The target was the co-chaperone DjlA N-terminal domain-containing protein from Winogradskyella.

Target sequence: MTVALLQHISYLFYAIAKADNTLSMDEYRSLTEILKRHWTSLDEEQIEVITTQFNALQKANRSPESCFDAFIAYVHQHPEEFTKALRTLLLRSANKIAYAFAKMSKNELHYIAKLSLEFKKINT

Starting binder sequence: QEMEENRKISLEAFEFEMERFFELLEDVEEEDEEEREERKDELFVRAIELFVEELEEIEEEGDEEEIDELWDAFKEFLIRFNKAN

Modelled complex:
């Protein structure tokens, strides 16, 4: 995976995790565990690209909505990078993050549904 | 008339598919653990797609209560899936 793709995946994860404006050490550990458990094709440097970008977005206090929109824009600019396997992994990861970070709040439900819709649009 | 009844049937079908999904999930007995996980992922993705299809149909003509009920069903599905996996 390219650095650009990994960084945009971080936008998605941040948007979902930040929906309730609280991040703790346990929630950060949950992101690392999700990546290590489910993103088995990534090496530690690639995982670090994701976690470094995630932490930068948090430090800048970026709005979740702007980050989600940035991710969706990237999906439409680079649809060929979003294979069926990657789209499935992203939906699974989004669900895990929404549950672990925000207890599946209304904003995460909308993000997950929108994610599925936008993936369907590029899978023509 | 018939189209509105079809949309209501589809909403009820989504709730029915959710229960069928969890029955299948508990009974997934593929001999290969990787194949079991792939089957679970396929069911998971399809359930979300069904929800989006139903949401698109309801948003044009459904009232606020019907839309809220669909969102509540989706939330229950995702939470239950997380607890099971």
């Amino acid at each position: 995976m390219t650095v650009a793709l990994l960084q945009h995946i971080s936008y998605l994860f941040y948007a979902i995790a930040k929906a309730d404006n609280t991040l703790s050490m346990d929630e950060y550990r949950s992101l690392t565990e999700i990546l290590k458990r489910h993103w088995t094709s990534l090496d530690e440097e690639q995982i670090e690209v994701i976690t470094t970008q995630f932490n930068a977005l948090q430090k800048a206090n970026r709005s979740p909505e702007s980050c989600f929109d940035a991710f969706i824009a990237y999906v439409h600019q680079h649809p060929e990078e979003f294979t069926k396997a990657l789209r499935t992994l992203l939906l699974r990861s989004a669900n895990k993050i929404a549950y672990a970070f925000a207890k599946m709040s209304k904003n995460e439900l909308h993000y997950i549904a929108k994610l599925s819709l936008e993936f369907k649009k590029i899978n023509t | 008339q018939e189209m509105e009844e079809n949309r209501k049937i589809s909403l009820e079908a989504f709730e029915f598919e959710m229960e069928r999904f969890f029955e299948l999930l508990e009974d997934v007995e593929e001999e290969d653990e990787e194949e079991r996980e792939e089957r679970k992922d396929e069911l998971f993705v399809r359930a979300i797609e069904l929800f989006v299809e139903e949401l698109e149909e309801i948003e044009e003509e459904g009232d606020e209560e019907e839309i809220d009920e669909l969102w509540d069903a989706f939330k229950e599905f995702l939470i239950r899936f997380n607890k099971a996996n």

Every structure and binding outcome here was computed, not measured.

The first design changed the binder's Arg36 to Lys, Glu53 to Asp and Phe81 to Trp. Arg36 had no steady contact, Glu53 formed a salt bridge with target Lys120, and Phe81 lay against target Arg92. The variant was predicted to bind about as tightly as the starting binder, which remained the incumbent. Asp53 kept the bridge despite its shorter reach, while Trp81 only grazed target Asn95.

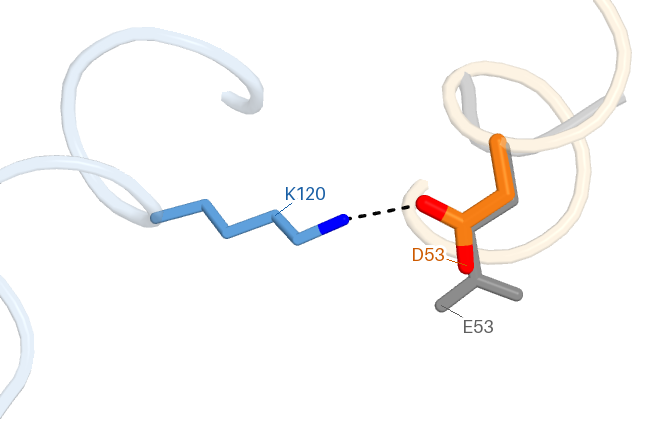
Glu53 to Asp beside target Lys120, with the old side chain gray, the new one orange and target residues blue. Each close-up shows one of several predicted models, with close polar atoms joined by dashes; a bond that most other predictions lack is treated as absent in the text.

The next design combined Glu56 to Arg, Leu78 to Ile and Phe81 to Trp. Glu56 had grazed target Leu117, Leu78 had met target Asn95, Met104 and Ile112, and Phe81 had met target Arg92. Judged against the incumbent, the predicted hold was looser. Arg56 reached Leu117 and Trp81 again grazed Asn95, while Ile78 traded Asn95 and Ile112 for target Leu109. Leucine's shape may have suited this spot better.

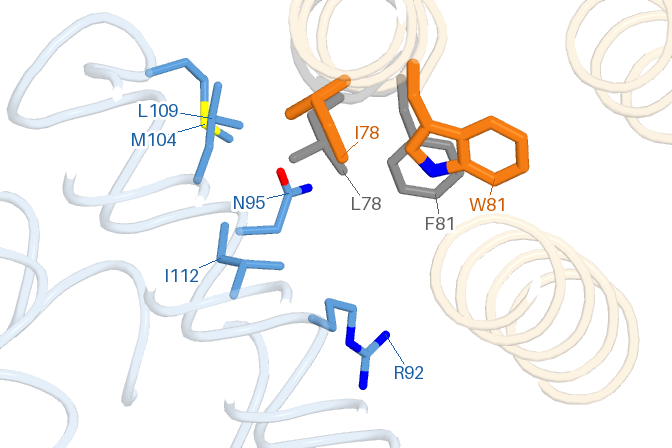
Leu78 to Ile and Phe81 to Trp, with target Arg92, Asn95, Met104, Leu109 and Ile112.

Val45 to Thr, Glu49 to Asp and Asn82 to Lys followed. Val45 had rested on target Thr88 and Leu91, Glu49 had brushed target Ser116, and Asn82 had hydrogen-bonded to target Asn95 and lain against Tyr99. Predicted affinity came out far behind the incumbent's, and no reliable binding arrangement emerged. Adding a hydroxyl to a nonpolar contact and removing the hydrogen-bonding amide were both plausible costs.

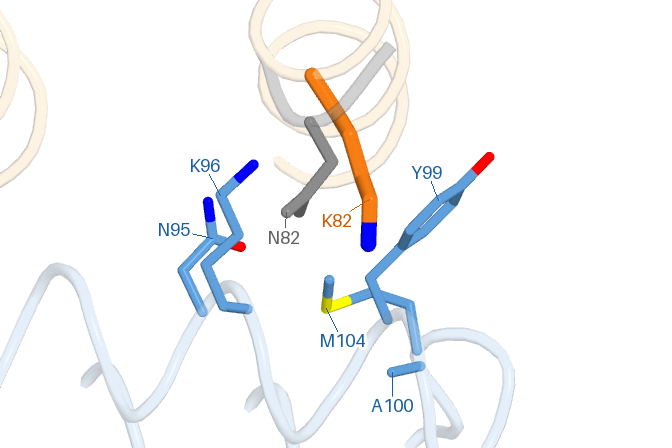
Asn82 to Lys, overlaid on the earlier design's pose, near target Asn95, Lys96 and Tyr99.

Another design carried Asp41 to Glu, Lys75 to Glu and Leu78 to Tyr. Asp41 had touched target Thr88 and paired with Arg92, while Lys75 and Leu78 shared target Met104, also meeting Leu109 and Ile112 respectively. Predicted affinity was greatly diminished. Glu41 bridged to target Arg92 and Lys96, Glu75 moved from Met104 to Lys106, and Tyr78 hydrogen-bonded to Asn95, but the binder shifted position. The larger ring may have displaced it.

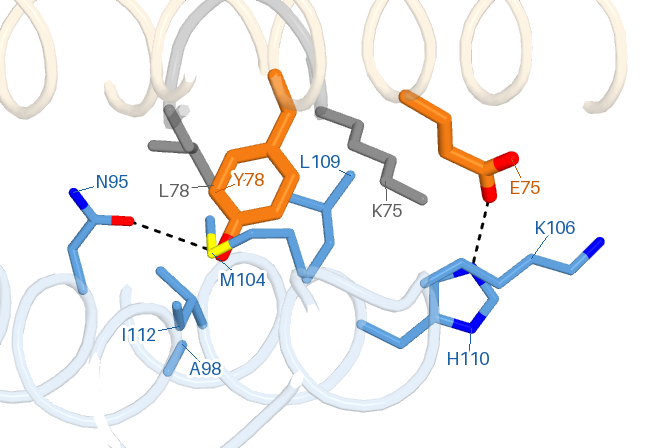
Leu78 to Tyr and Lys75 to Glu, with target Asn95, Met104, Lys106, Leu109 and Ile112.

Glu5 to Gly, Val52 to Ala and Trp71 to Leu came next. Glu5 had no steady contact, Val52 sat on target Ala113 and Leu117, and Trp71 covered target Leu109, His110 and Ala113. This binder outperformed the incumbent in predicted binding and replaced it, carrying all three mutations forward. Ala52 kept both partners, and Leu71 met target Lys106, Leu109 and His110. Binder Ile48 now packed against target Leu91 and Ile112, and binder Phe51 against Leu109. The smaller side chains perhaps let the helices settle together, though no mutation was tested alone.

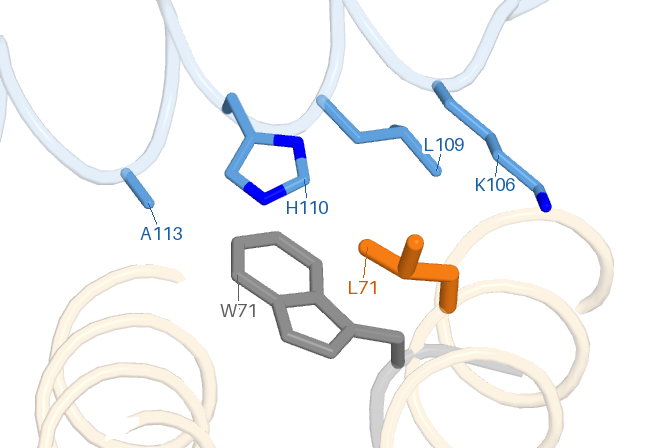
Trp71 to Leu, with target Lys106, Leu109, His110 and Ala113.

Ser10 to Ala, Phe81 to Trp and Lys83 to Glu were then applied. Ser10 had no steady partner, and Phe81 and Lys83 now only skimmed target Asn95 and Tyr99. The modelled complex was about as tight as the incumbent's. Both light contacts persisted, suggesting that these positions contributed little.

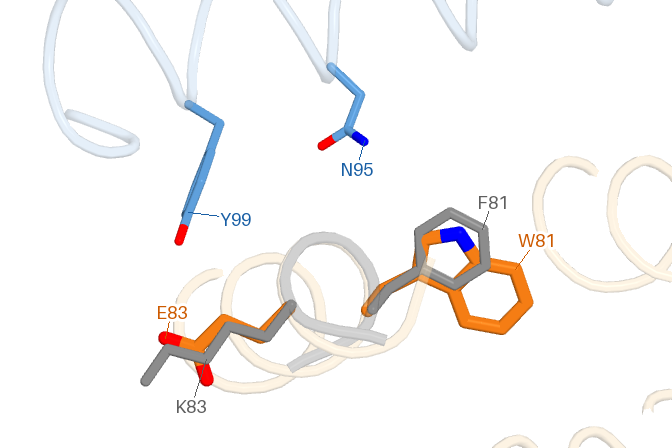
Phe81 to Trp and Lys83 to Glu, near target Asn95 and Tyr99.

The following design changed Ile48 to Tyr, Phe51 to Tyr and Ala52 to Thr. These residues had covered a nonpolar stretch of the target comprising Leu91, Leu109, Ile112, Ala113 and Leu117. The predicted hold was far looser, and the binder could not be placed with confidence. Each mutation added bulk and a hydroxyl, probably a poor match for a closely fitted hydrophobic surface.

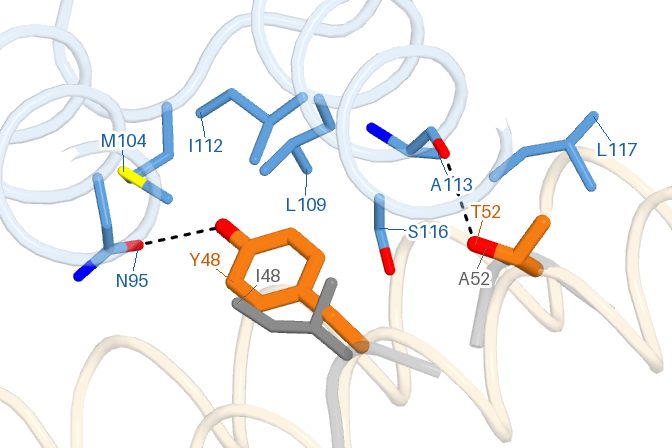
Ile48 to Tyr and Ala52 to Thr, with target Leu109, Ile112, Ala113 and Leu117.

Glu49 to Lys, Lys75 to Ile and Ile79 to Thr altered residues that had respectively brushed target Ser116, leaned on Met104 and leaned on Tyr99. Computed affinity came out far behind. Lys49 still brushed Ser116, Ile75 added target Lys106 and Leu109, and Thr79 left Tyr99 and only grazed Met104. Uncovering Tyr99 may have hurt, but the contacts did not explain so large a drop.

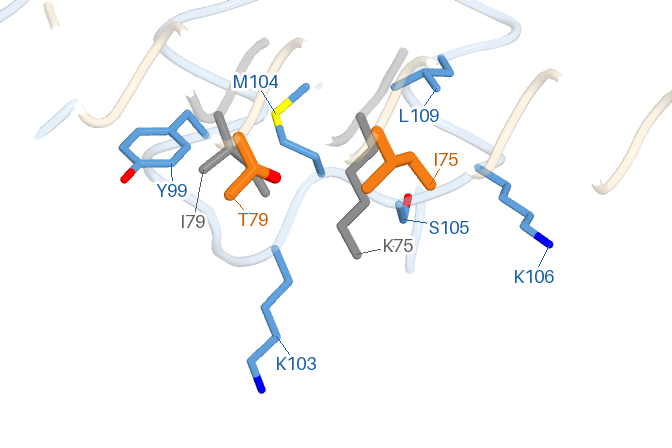
Lys75 to Ile and Ile79 to Thr, with target Tyr99, Met104, Lys106 and Leu109.

The next design made Val45 to Phe, Ile48 to Tyr and Asn82 to Glu. Val45 and Ile48 had shared target Leu91, and Asn82 had hydrogen-bonded to target Asn95 and Lys96. Predicted affinity fell sharply. Phe45 reached target Arg87, Tyr48 hydrogen-bonded to Asn95 and Glu82 formed a salt bridge with Lys96. However, Glu82 lacked the contact with target Tyr99, and binder Asn85 lost its backbone hydrogen bond to Lys96. The new contacts apparently could not make up for an altered fit.

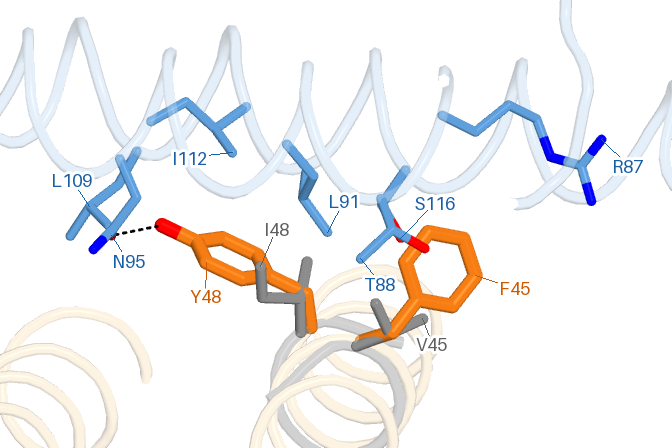
Ile48 to Tyr and Val45 to Phe, with target Arg87, Thr88, Leu91, Asn95 and Ile112.

Val28 to Ser, Phe44 to Met and Leu71 to Met followed. Val28 had no steady contact, Phe44 spanned target Leu91, Arg92 and Asn95, and Leu71 met target Lys106, Leu109 and His110. This binder underperformed the incumbent in the prediction. Met71 kept those partners, but Met44 retained only Asn95, and binder Val45 and Ile48 each lost some packing. That end of the interface may have loosened.

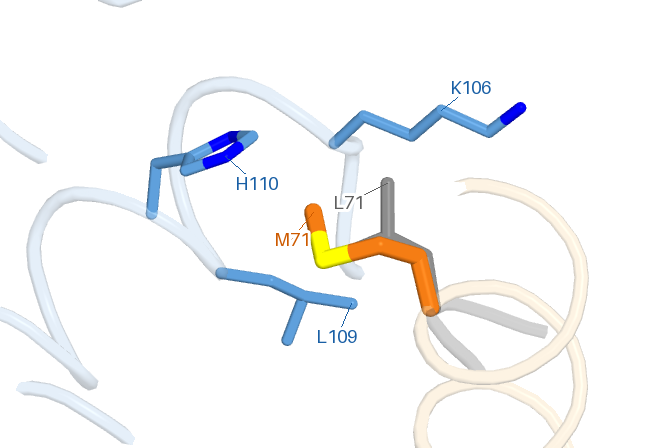
Leu71 to Met, with target Lys106, Leu109 and His110.

Another design combined Ala52 to Phe, Glu59 to Leu and Lys83 to Glu. Ala52 had faced target Ala113 and Leu117, Glu59 had hydrogen-bonded to target His110, and Lys83 had skimmed target Tyr99. The variant was predicted to bind far less tightly, with no dependable model of the complex. Glu83 had been tolerated earlier, so crowding at position 52 or the loss of Glu59's hydrogen bond seemed likelier causes.

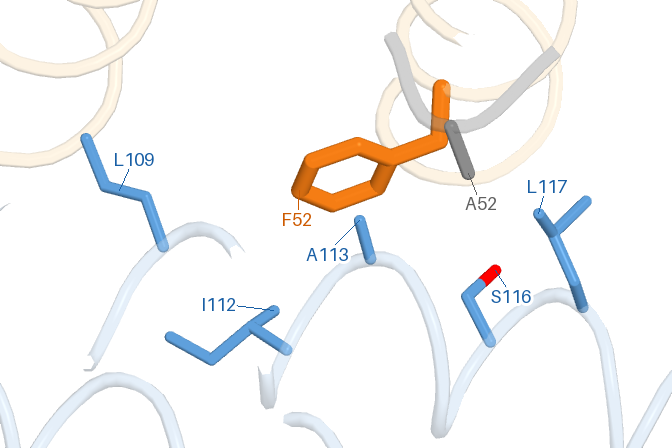
Ala52 to Phe, near target Ala113, Ser116 and Leu117.

Glu42 to Lys, Glu53 to Arg and Glu56 to Asp changed residues that had respectively grazed target Lys84, paired with Lys120 and rested on Leu117. The predicted hold was neither firmer nor looser. Asp56 stayed on Leu117, while Lys42 and Arg53 had no steady partners. Binder Glu49 took over the salt bridge to Lys120, which may have cushioned the charge reversal.

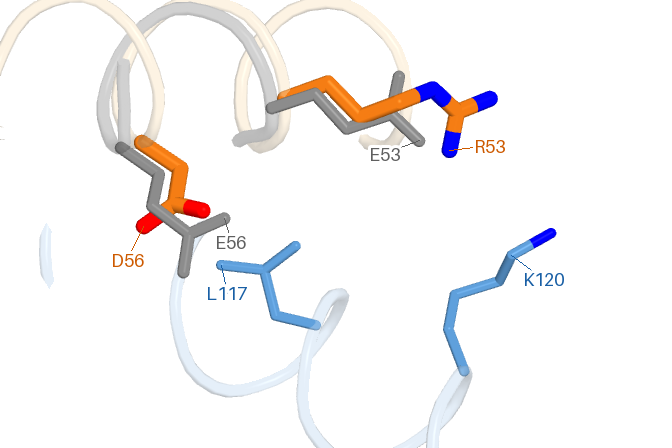
Glu53 to Arg and Glu56 to Asp, with target Leu117 and Lys120.

Asp41 to Tyr, Phe44 to Trp and Val45 to Tyr came next, at positions that together had met target Thr88, Leu91, Arg92 and Asn95. Predicted affinity came out far behind. Tyr45 hydrogen-bonded to Arg92 and the Thr88 backbone, but Tyr41 could not keep the Arg92 salt bridge, Trp44 lost Arg92, and binder Ile48 left Leu91. The enlarged side chains probably crowded this patch.

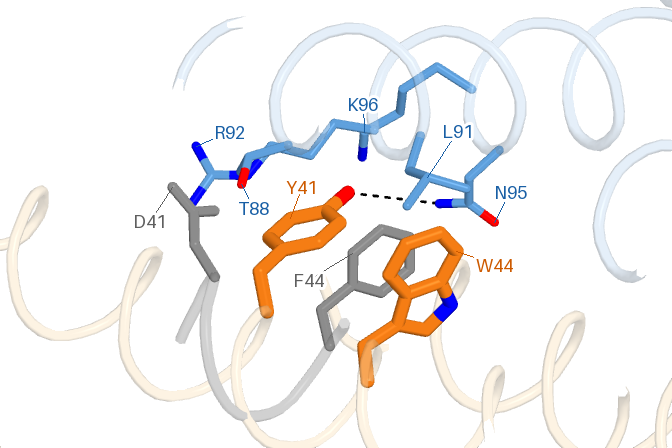
Phe44 to Trp and Asp41 to Tyr, with target Thr88, Leu91, Arg92, Asn95 and Lys96.

The following design paired Glu30 to Ala and Lys40 to Asp, neither at a steady contact, with Phe44 to Met, where the ring had spanned target Leu91, Arg92 and Asn95. Computed affinity was diminished. Met44 held Leu91 and Arg92 but lost Asn95. Reduced coverage was one possible cause, though the other mutations could have acted indirectly.

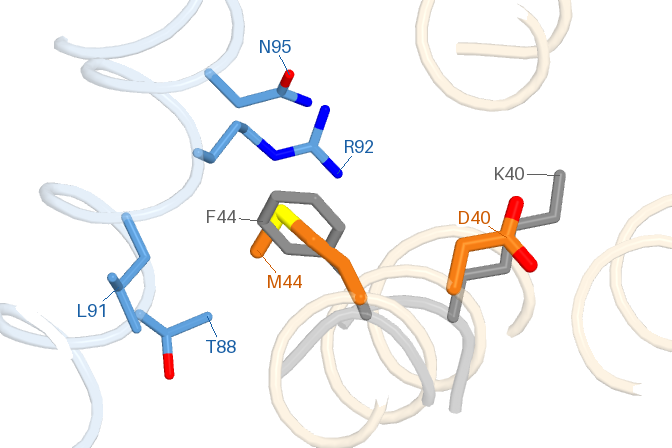
Phe44 to Met and Lys40 to Asp, near target Thr88, Leu91, Arg92 and Asn95.

Val45 to Ile, Ile48 to Lys and Asn82 to His revisited the pair on target Leu91 and the amide bonded to target Asn95 and Lys96. This binder was predicted to underperform the incumbent by a wide margin. Ile45 lost Leu91, His82 lost both hydrogen bonds, and binder Asp41 lost its bridge to target Arg92. Lys48 hydrogen-bonded to the Leu91 backbone, but placing a charge between target Leu91 and Ile112 was probably costly.

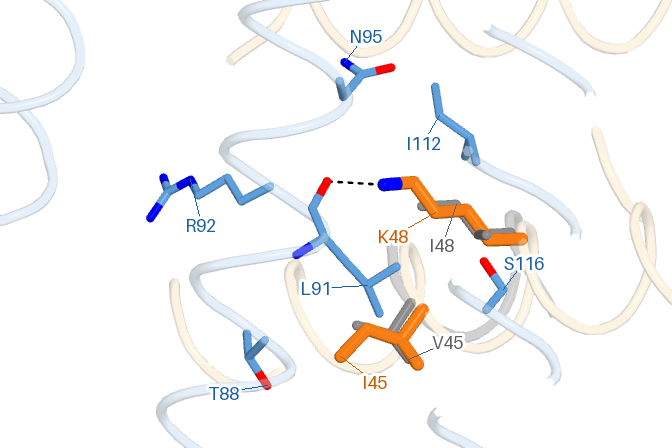
Ile48 to Lys and Val45 to Ile, with target Thr88, Leu91, Arg92 and Ile112.

Next were Ile48 to Val, Glu53 to Tyr and Phe74 to Trp. Ile48 had packed against target Leu91 and Ile112, Glu53 had paired with target Lys120, and Phe74 had brushed target Leu109. The modelled complex was far less tight. Trp74 settled on Leu109, Tyr53 had no steady partner, and Val48 only skimmed Leu91 and Ile112. Because Glu53 had been replaceable before, underfilling at position 48 was a likely contributor, though Trp74 could not be excluded.

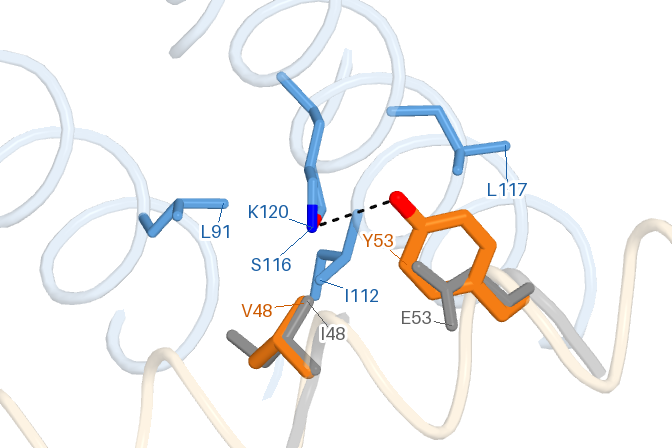
Ile48 to Val and Glu53 to Tyr, with target Leu91, Ile112, Leu117 and Lys120.

Another design carried Glu37 to Gln, Glu56 to Ala and Phe81 to Trp. Glu37 had no steady contact, Glu56 rested on target Leu117, and Phe81 grazed target Asn95. The predicted hold was firmer, and this became the incumbent with all three mutations. Gln37 packed against target Arg92, Ala56 only brushed Leu117, and Trp81 still grazed Asn95, while binder Phe44 lost target Leu91. The new contact or the removal of a charge beside Leu117 may have helped, but neither was isolated.

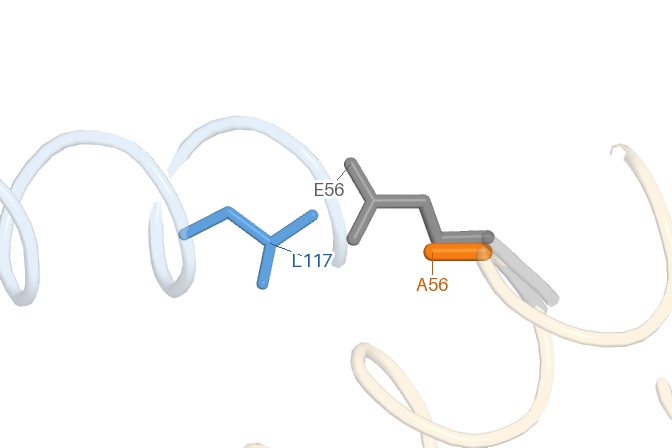
Glu56 to Ala, beside target Leu117.

Met3 to His and Leu24 to Glu, both without steady contacts, then accompanied Phe44 to Met, where the ring now met target Arg92 and Asn95. Predicted affinity came out about even. Met44 touched target Leu91 and Arg92. Methionine had appeared here in two designs predicted to be weaker, so any cost seemed to depend on the surrounding sequence.

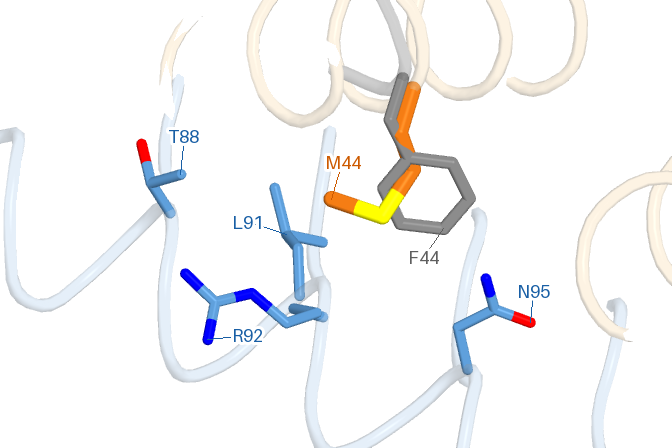
Phe44 to Met, with target Thr88, Leu91, Arg92 and Asn95.

Glu53 to Asp, Asp63 to Ala and Lys83 to Glu changed, respectively, the partner of target Lys120, a loop residue without steady contacts and a residue skimming target Tyr99. Predicted affinity was roughly retained, and the incumbent stayed. Asp53 preserved the salt bridge and Glu83 still skimmed Tyr99, consistent with their earlier tolerance.

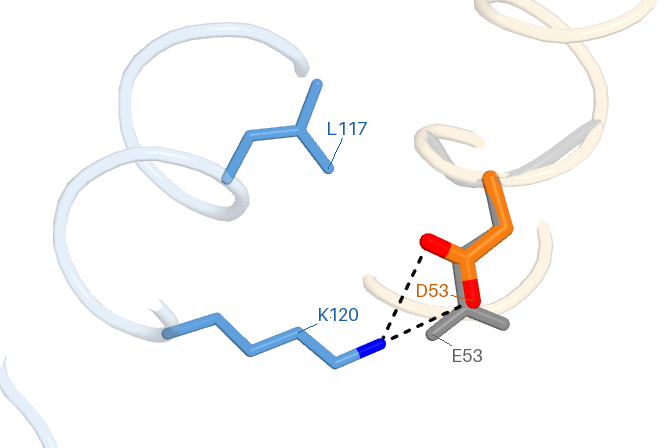
Glu53 to Asp, with target Leu117 and Lys120.

The best design overall carried Glu5 to Gly, Glu37 to Gln, Val52 to Ala, Glu56 to Ala, Trp71 to Leu and Phe81 to Trp. It was predicted to bind more tightly than the starting binder, with a confidently modelled interface.

Final binder sequence: QEMEGNRKISLEAFEFEMERFFELLEDVEEEDEEERQERKDELFVRAIELFAEELAEIEEEGDEEEIDELLDAFKEFLIRWNKAN

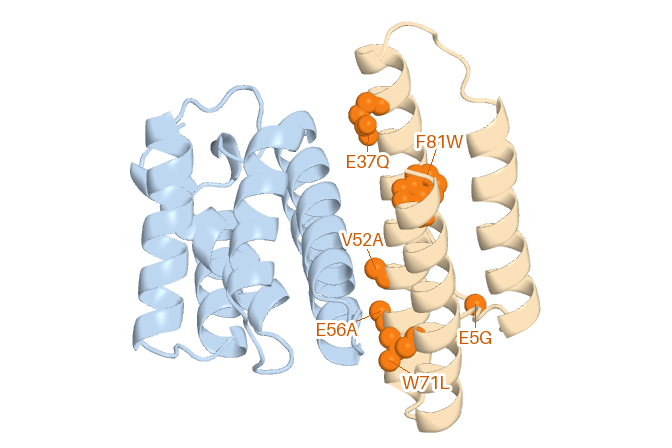
The final complex, with the target pale blue, the binder pale orange and side chains differing from the start as orange spheres.

For this target, the predictions favored closely fitted nonpolar side chains on the binder's second and third helices. Val45 and Ile48 covered target Thr88, Leu91 and Ile112, and every design altering either fared far worse. Phe51 and a small residue at 52 suited target Leu109, Ala113 and Leu117, with Leu71 beside target Leu109 and His110 and Leu78 on target Met104. Phenylalanine was the safer choice at 44.

Around that core, the predictions favored Asp41 paired with target Arg92, Asn82 hydrogen-bonded to target Asn95 and Lys96, and Lys75 along target Met104. Binder Glu59 and Asp68 also engaged target His110 and Lys106. Positions 53, 81 and 83 accepted some variation. Because mutations always came in groups, each preference remained an inference, but the predictions argued against adding bulk at 45, 48, 52 or 78, putting a charge or a smaller side chain at 48, and giving up hydrophobic fit for extra hydrogen bonds or salt bridges.